Side-chain changes in a minibinder against LALA0S15e01816g1_1

The target is LALA0S15e01816g1_1, a protein from the yeast family Saccharomycetaceae; the sequence used may be one domain of it.

Target sequence: MSLFRTLQSRPRIITLFTHDVASKPSTLIMQQLRAGSSDKYEIEVHTKFPTLDQLKYMNGINSAALQAQVPNLSTLLLKDTTYETFNKDLKKCVSLKSWNSSSSLWVDWEKQKLGNDASSIKSALESV

Starting binder, 64 residues: SIVMETLEELKEVTFRAFRILLRTGRGERGIKFMKVMGEYMEKNKNRFAMEEVEKIIEEFLLNQ

Predicted complex (target, then binder):
């Protein structure tokens, strides 16, 4: 199968950005993701702070949910790609108050949806 | 038309490749990929050579 056709047919990825996969916010989101149709998407767990390009993309999708998860969002969007927060371990970002420990961020890259709680992912997965 | 459907399929695959590059932390490479593919689409509007398309995608996704 060609690379073009492989890309055409593969299931999409939904990424959970979390400082602690065992935390209550993460487990509640994961519950909804696992209850959904797993043949339509695969789940990725990511424990590092988004890159600047990822953060810019997410901000274009839903800046309100992203701001709630990333308190210093507007400052970070002005930084250089090499700024220390990007790709930093999310547990350390919680300590530095650059990542909200009371929530986790899910991203559906292809459907261009994101949120920071279980109700938002439930709603996103129920829409046709 | 068949040409319009082919362009739509190329756009879909192009965005899928971009999202892979973005998701895997290669966003700068992804932006360059979109520029190269956009220029290719504009130059070749209704006549895409799939061998050329595959080569561009392979270069950006599989090469370092």

The site includes a helix near the target's N-terminus, bearing L3, F4 and L7, the loop residue R10 after it, and a surface formed by E44, D53, Q54, Y57, W109 and E110. All structures here are computed, and every verdict on binding comes from a prediction about the interface, not a measurement.

Each candidate is made from the baseline, the best design so far, and compared with it. Changes carry forward only where stated. Below, target residues are marked as such, and all others belong to the binder.

1. Problem: Does E54D impair predicted binding to the target? Solution: No, it is left about intact. In helix 3, E54 hydrogen-bonds to target S2 and the backbone of target L3 and F4. Aspartate keeps these bonds while its packing shifts from target F4 to S2, so the shorter acid appears sufficient.

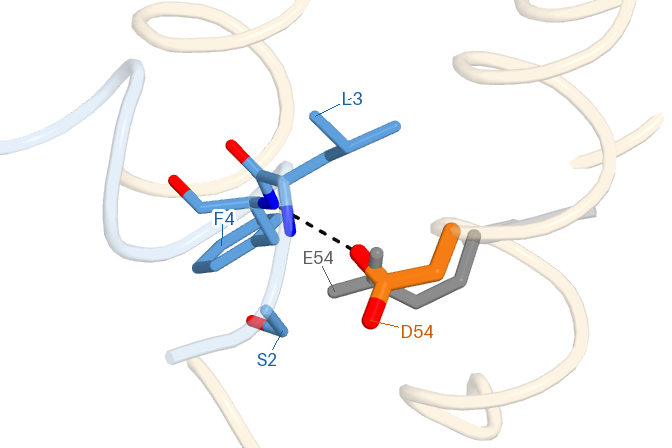
E54D beside target S2, L3 and F4, with the old side chain gray, the new one orange and target residues blue. Throughout, dashed lines are the polar contacts of just the one model drawn; the description keeps to bonds found in a majority of the models.

2. Problem: Does the R16L + R23V variant bind less well than the baseline? Solution: Yes, far less well, as modelled. Both arginines lie in helix 1, where R16 forms a salt bridge with target E110 and R23 with target E44. Hydrophobic replacements cannot pair with these acids. The variant has no reliable placement on the target, and neither change can be blamed alone.

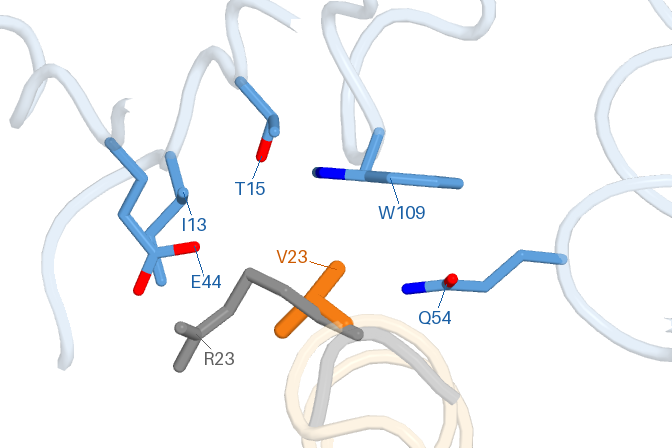
R23V with target I13, E44, Q54 and W109.

3. Problem: Would the R16H variant outcompete the baseline for the target? Solution: No, it is predicted to lose. Histidine still rests against target L7 and R10, but gives up the salt bridge to target E110 and the hydrogen bonds to the target backbone. It is probably too short and too weakly charged to replace arginine.

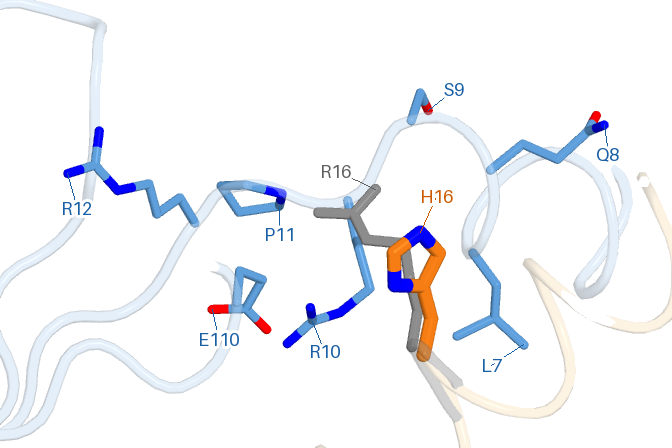
R16H with target L7, Q8, R10 and E110.

4. Problem: Assuming E28N + E54T were built, would it beat the baseline? Solution: Probably not; its predicted binding falls far short. In helix 2, N28 removes a like charge near target D53 and packs against that residue. T54, however, loses the hydrogen bonds to target S2, L3 and F4, while M50 and V53 leave target F4. Those losses may dominate, though the two changes are not separated here.

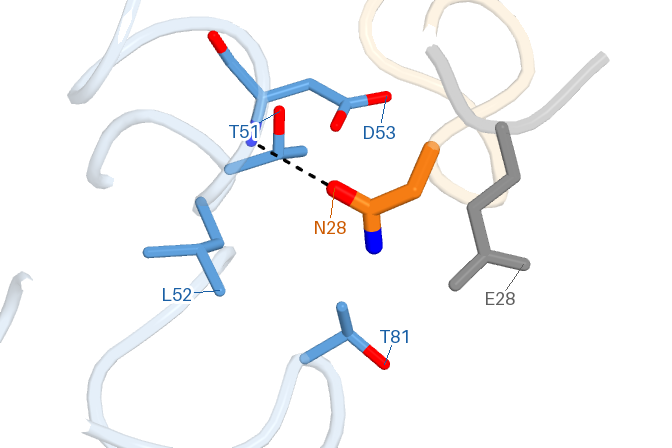
E28N near target D53 and T81.

5. Problem: Is the E54V variant going to bind worse? Solution: Yes, the prediction is worse. Valine touches target L3 but makes none of glutamate's hydrogen bonds, and V53 loses contact with target F4. Backbone NH groups at the start of a helix welcome an acidic partner, which may explain why aspartate serves here and valine does not.

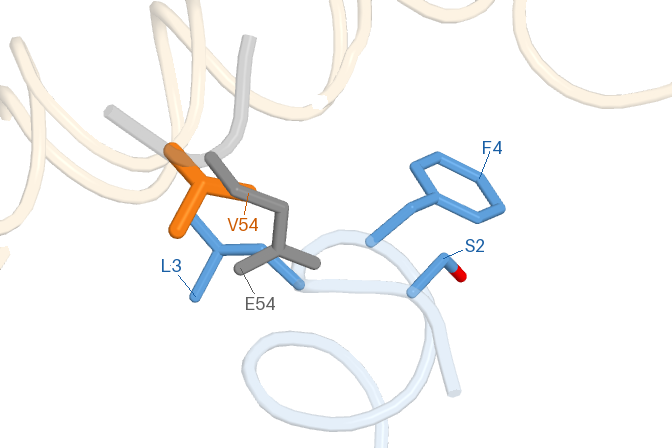
E54V beside target S2, L3 and F4.

6. Problem: Does I57L impair binding? Solution: No, it greatly improves predicted binding. In helix 3, isoleucine contacts target L3 and L7; leucine keeps both and reaches target F4 as well. Elsewhere, E9 gains a hydrogen bond to target Q8, and R19 to target Y57. The two side chains are equal in size, so leucine's branching probably fits this hydrophobic patch better. I57L joins the baseline.

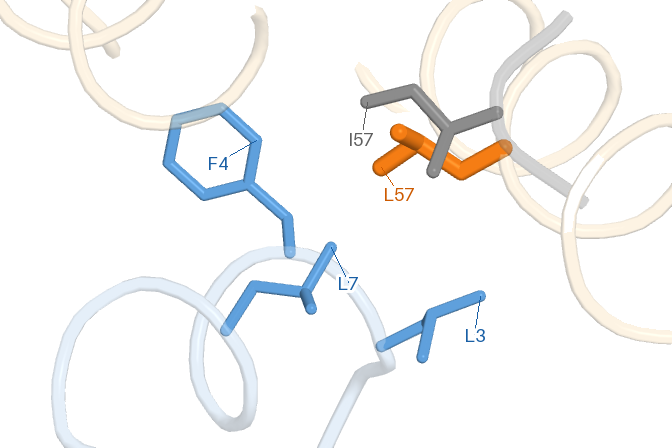
I57L with target L3, F4 and L7.

7. Problem: Does V13H + R16A bind less well than the baseline? Solution: Yes, it is expected to bind far less well. In helix 1, V13 nestles against target F4, L7 and Q8, while R16 pairs with target E110. No dependable bound structure emerges, so a polar ring in a hydrophobic spot and a missing charge are only plausible causes.

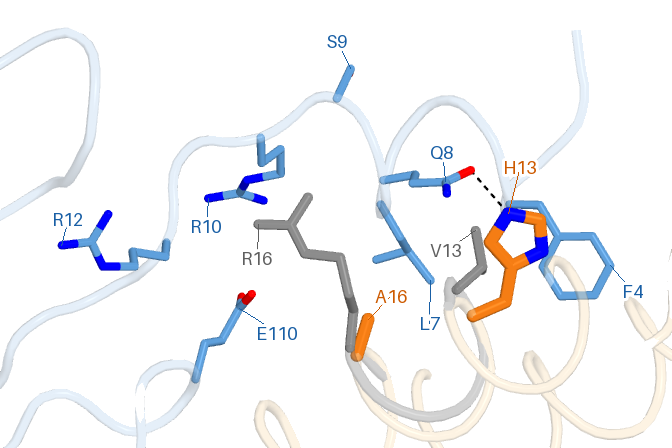
V13H + R16A with target F4, L7, Q8 and E110.

8. Problem: Would M50E + E54D outcompete the baseline? Solution: Plausibly not; they are modelled as evenly matched. In helix 3, E50 keeps methionine's contact with target F4 and adds a salt bridge to target R5 and a hydrogen bond to target S2. Of glutamate's hydrogen bonds, D54 retains only that to the backbone of target F4. Gains and losses may cancel.

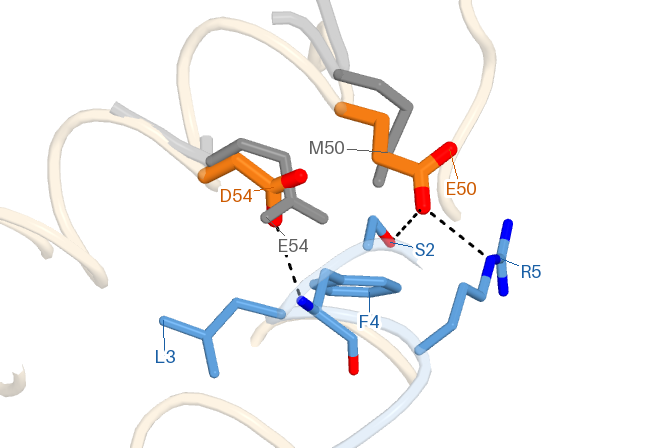
M50E + E54D with target S2, L3, F4 and R5.

9. Problem: If L62F were built, would it beat the baseline? Solution: Probably not; its computed binding falls short. Leucine and phenylalanine both touch target L3 from helix 3, though E54 stops packing against target S2. The contacts do not clearly explain the decline.

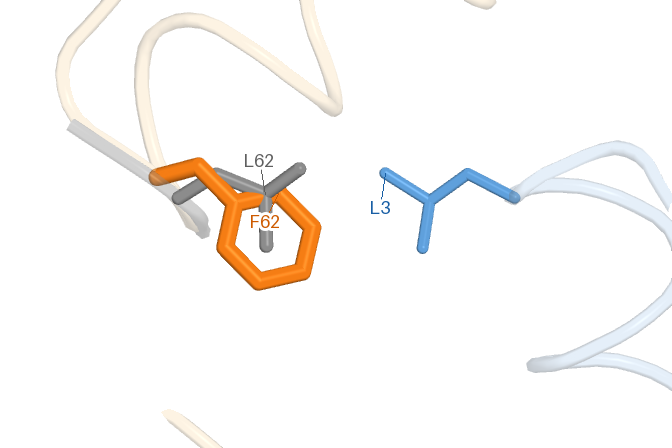
L62F beside target L3.

10. Problem: Is V13W + L61Y going to bind worse? Solution: Yes, far worse by prediction. W13 keeps target F4 and Q8 but loses L7, while Y61 in helix 3 meets target L3 and L7 as leucine does. E5 loses its contacts with target F4 and R5, and E9 its bond to target Q8. The larger rings may crowd the target helix.

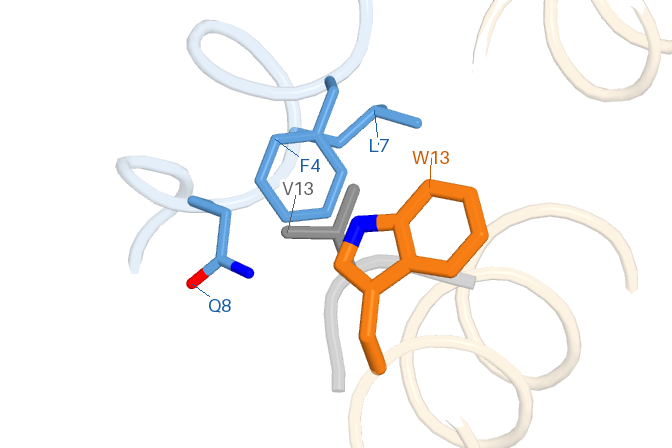
V13W with target F4, L7 and Q8.

11. Problem: Does E9L + L57A impair binding? Solution: Yes, predicted binding is severely impaired. L9 in helix 1 cannot make glutamate's hydrogen bond to target Q8, and A57 no longer holds target L3, F4 and L7. V13 also loses target L7. Alanine probably leaves a hydrophobic cavity, but its share of the damage is not isolated.

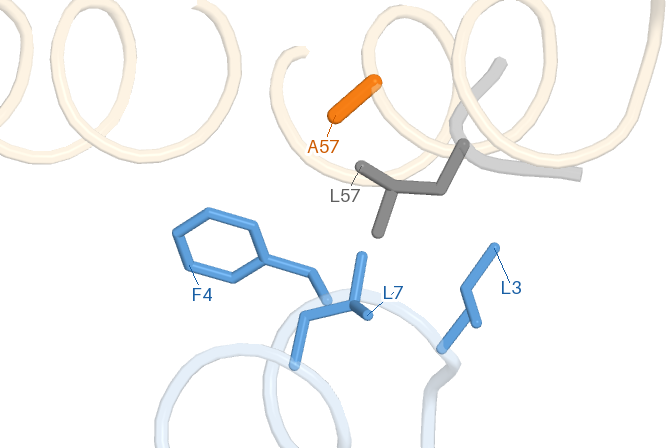
L57A with target L3, F4 and L7.

12. Problem: Does the R16Y variant bind less well than the baseline? Solution: Yes, less well in the model. Tyrosine lies against target L7 and R10 and bonds to the backbone of target P11, but arginine's backbone bonds and salt bridge to target E110 disappear. E9 and R19 lose hydrogen bonds too. As with histidine, a ring seems a poor substitute for charge.

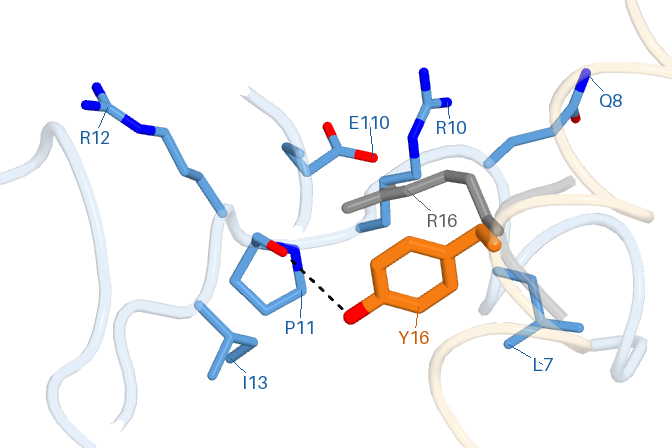
R16Y with target L7, R10, P11 and E110.

13. Problem: Would R19L + I20E outcompete the baseline? Solution: Yes, it is predicted to. In helix 1, L19 gives up hydrogen bonds to target Y57 and W109 and packs against both aromatic residues. Where I20 only grazes target L7, E20 forms a salt bridge with target R10. Either the hydrophobic contact or the charge pair could be responsible, and both changes join the baseline.

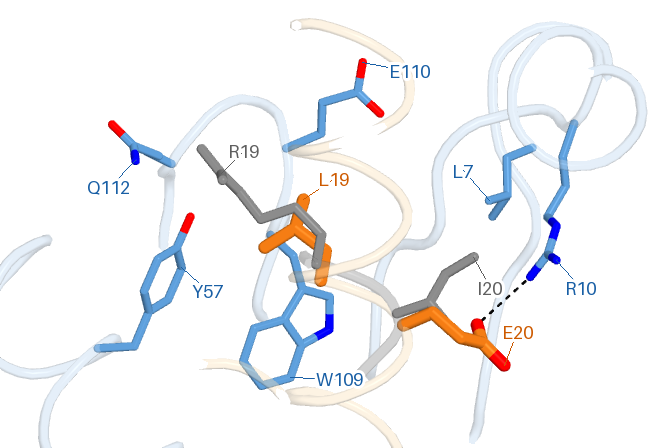
R19L + I20E with target R10, Y57, W109 and E110.

14. Problem: Assuming E54D were built on this baseline, would it bind better? Solution: Probably not; the two are predicted to be even. Aspartate again preserves the hydrogen bonds to target S2, L3 and F4 while losing packing against target F4. The acidic group seems to matter more than side-chain length.

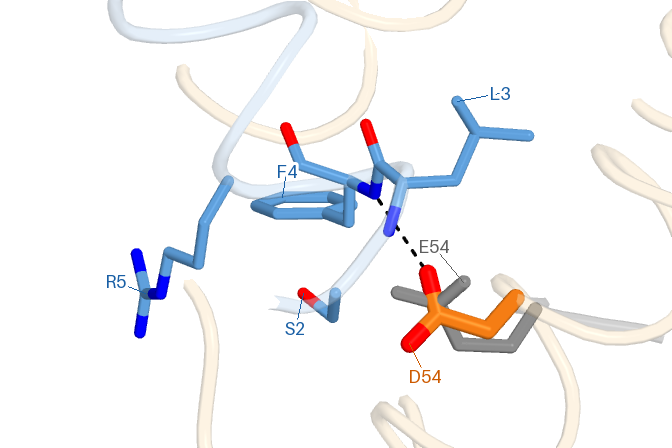
E54D with target S2, L3, F4 and R5.

15. Problem: Is G25L going to bind worse? Solution: Yes, it is computed to be far worse. G25 sits in a loop, just brushing target T51 and Q54. The variant cannot be placed with confidence, so the cause is uncertain: leucine may lack room, or the loop may need a backbone shape that favors glycine.

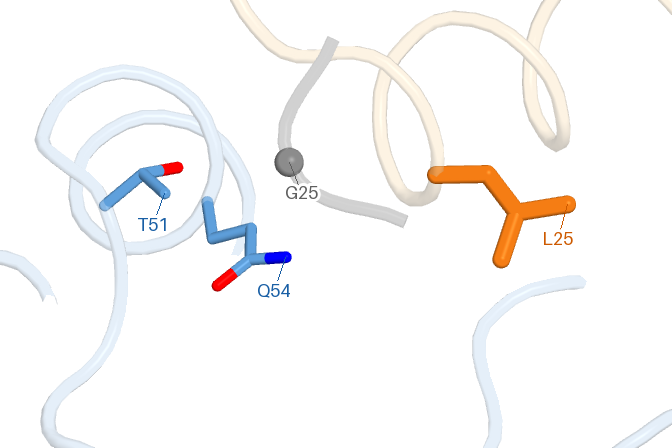
G25L laid onto the earlier design's pose, near target T51 and Q54.

16. Problem: Does R16K impair binding? Solution: No, predicted binding is about unchanged. Lysine drops the hydrogen bonds to the backbone of target L7 and R10 but keeps the salt bridge with target E110. Set beside the histidine and tyrosine results, this suggests that positive charge is the main requirement.

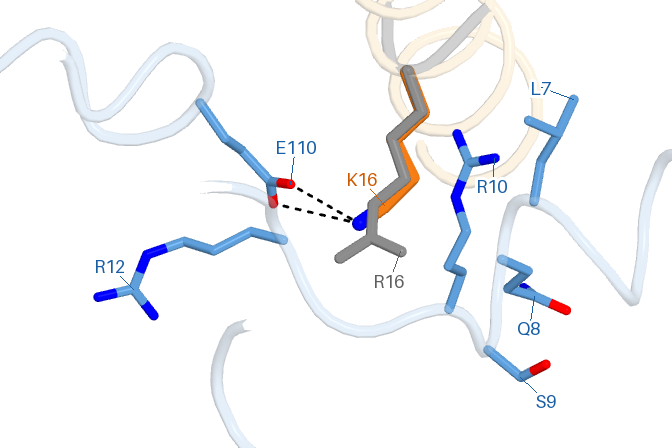
R16K with target L7, R10 and E110.

17. Problem: Does E28G bind less well than the baseline? Solution: No, it is expected to bind about as well. The hydrogen bond from position 28 to target D53 uses the binder's backbone, so glycine keeps it. The glutamate side chain apparently contributes little.

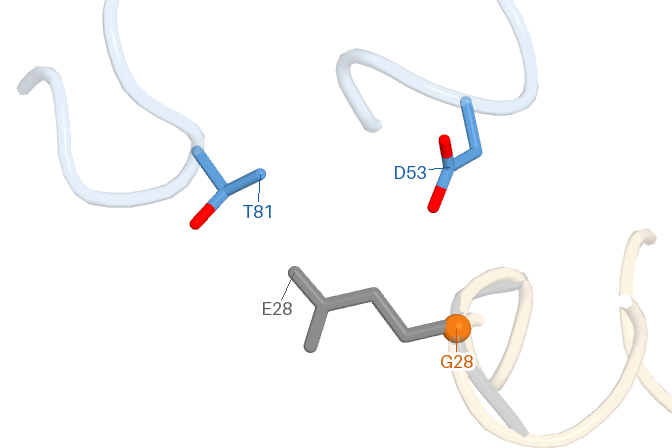
E28G near target D53 and T81.

18. Problem: Would R16A + G25M outcompete the baseline? Solution: No, it is predicted to lose heavily. Alanine removes the charge that pairs with target E110, and methionine adds bulk to the loop near target T51 and Q54. There is no trustworthy complex to inspect, but the single changes at these positions suggest that both could hurt.

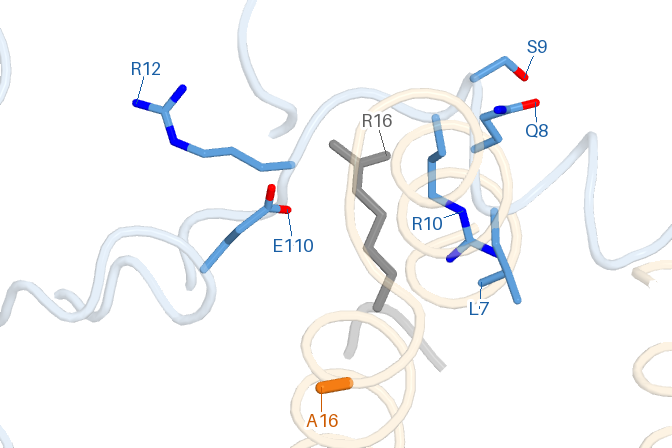
R16A laid onto the earlier design's pose, with target L7, Q8, R10 and E110.

19. Problem: Assuming E5V + I31K were built, would it beat the baseline? Solution: Most likely yes, according to the prediction. Loop residue E5 has no lasting contact in this baseline, whereas V5 packs against target F4. In helix 2, I31 hardly reaches target D53, whereas K31 forms a salt bridge with it, although E28 loses its backbone bond there. E9 also gains a salt bridge with target R5. Neither change can take sole credit, and both carry forward.

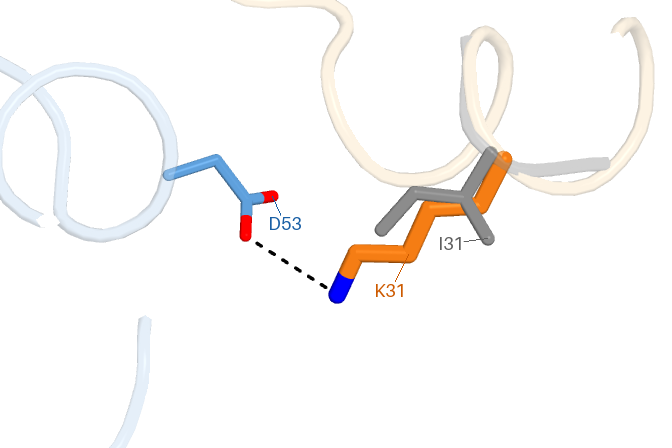
I31K beside target D53.

The best design in the series carries E5V + R19L + I20E + I31K + I57L. Its interface is modelled with confidence, and its predicted binding is far better than that of the start.

Final sequence: SIVMVTLEELKEVTFRAFLELLRTGRGERGKKFMKVMGEYMEKNKNRFAMEEVEKILEEFLLNQ

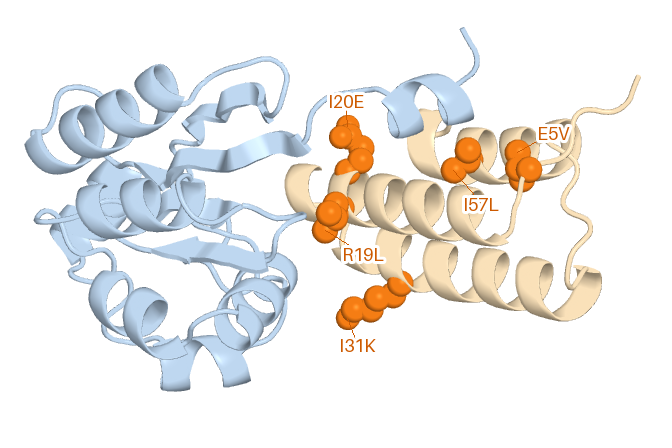
The whole final complex, with the target pale blue, the binder pale orange and side chains that differ from the start as orange spheres.

The predictions favor a binder that covers target L3, F4 and L7 with moderately sized aliphatic side chains: leucine at 57, supported by V13, L61 and L62. They also favor a positive charge at 16, arginine or lysine, facing target E110, and an acid at 54, glutamate or aspartate, at the start of the target's N-terminal helix. L22 and R23 both meet target Q54 and W109, though neither is tested alone.

Further gains come from paired changes that match the local chemistry: L19 against target Y57 and W109 with E20 opposite target R10, and V5 against target F4 with K31 opposite target D53. The predictions disfavor losing the charge at 16 or 54, replacing G25 with a bulky residue, and placing phenylalanine at 62. Rings at 13 and 61 and alanine at 57 also look unfavorable, though that evidence comes only from combined changes.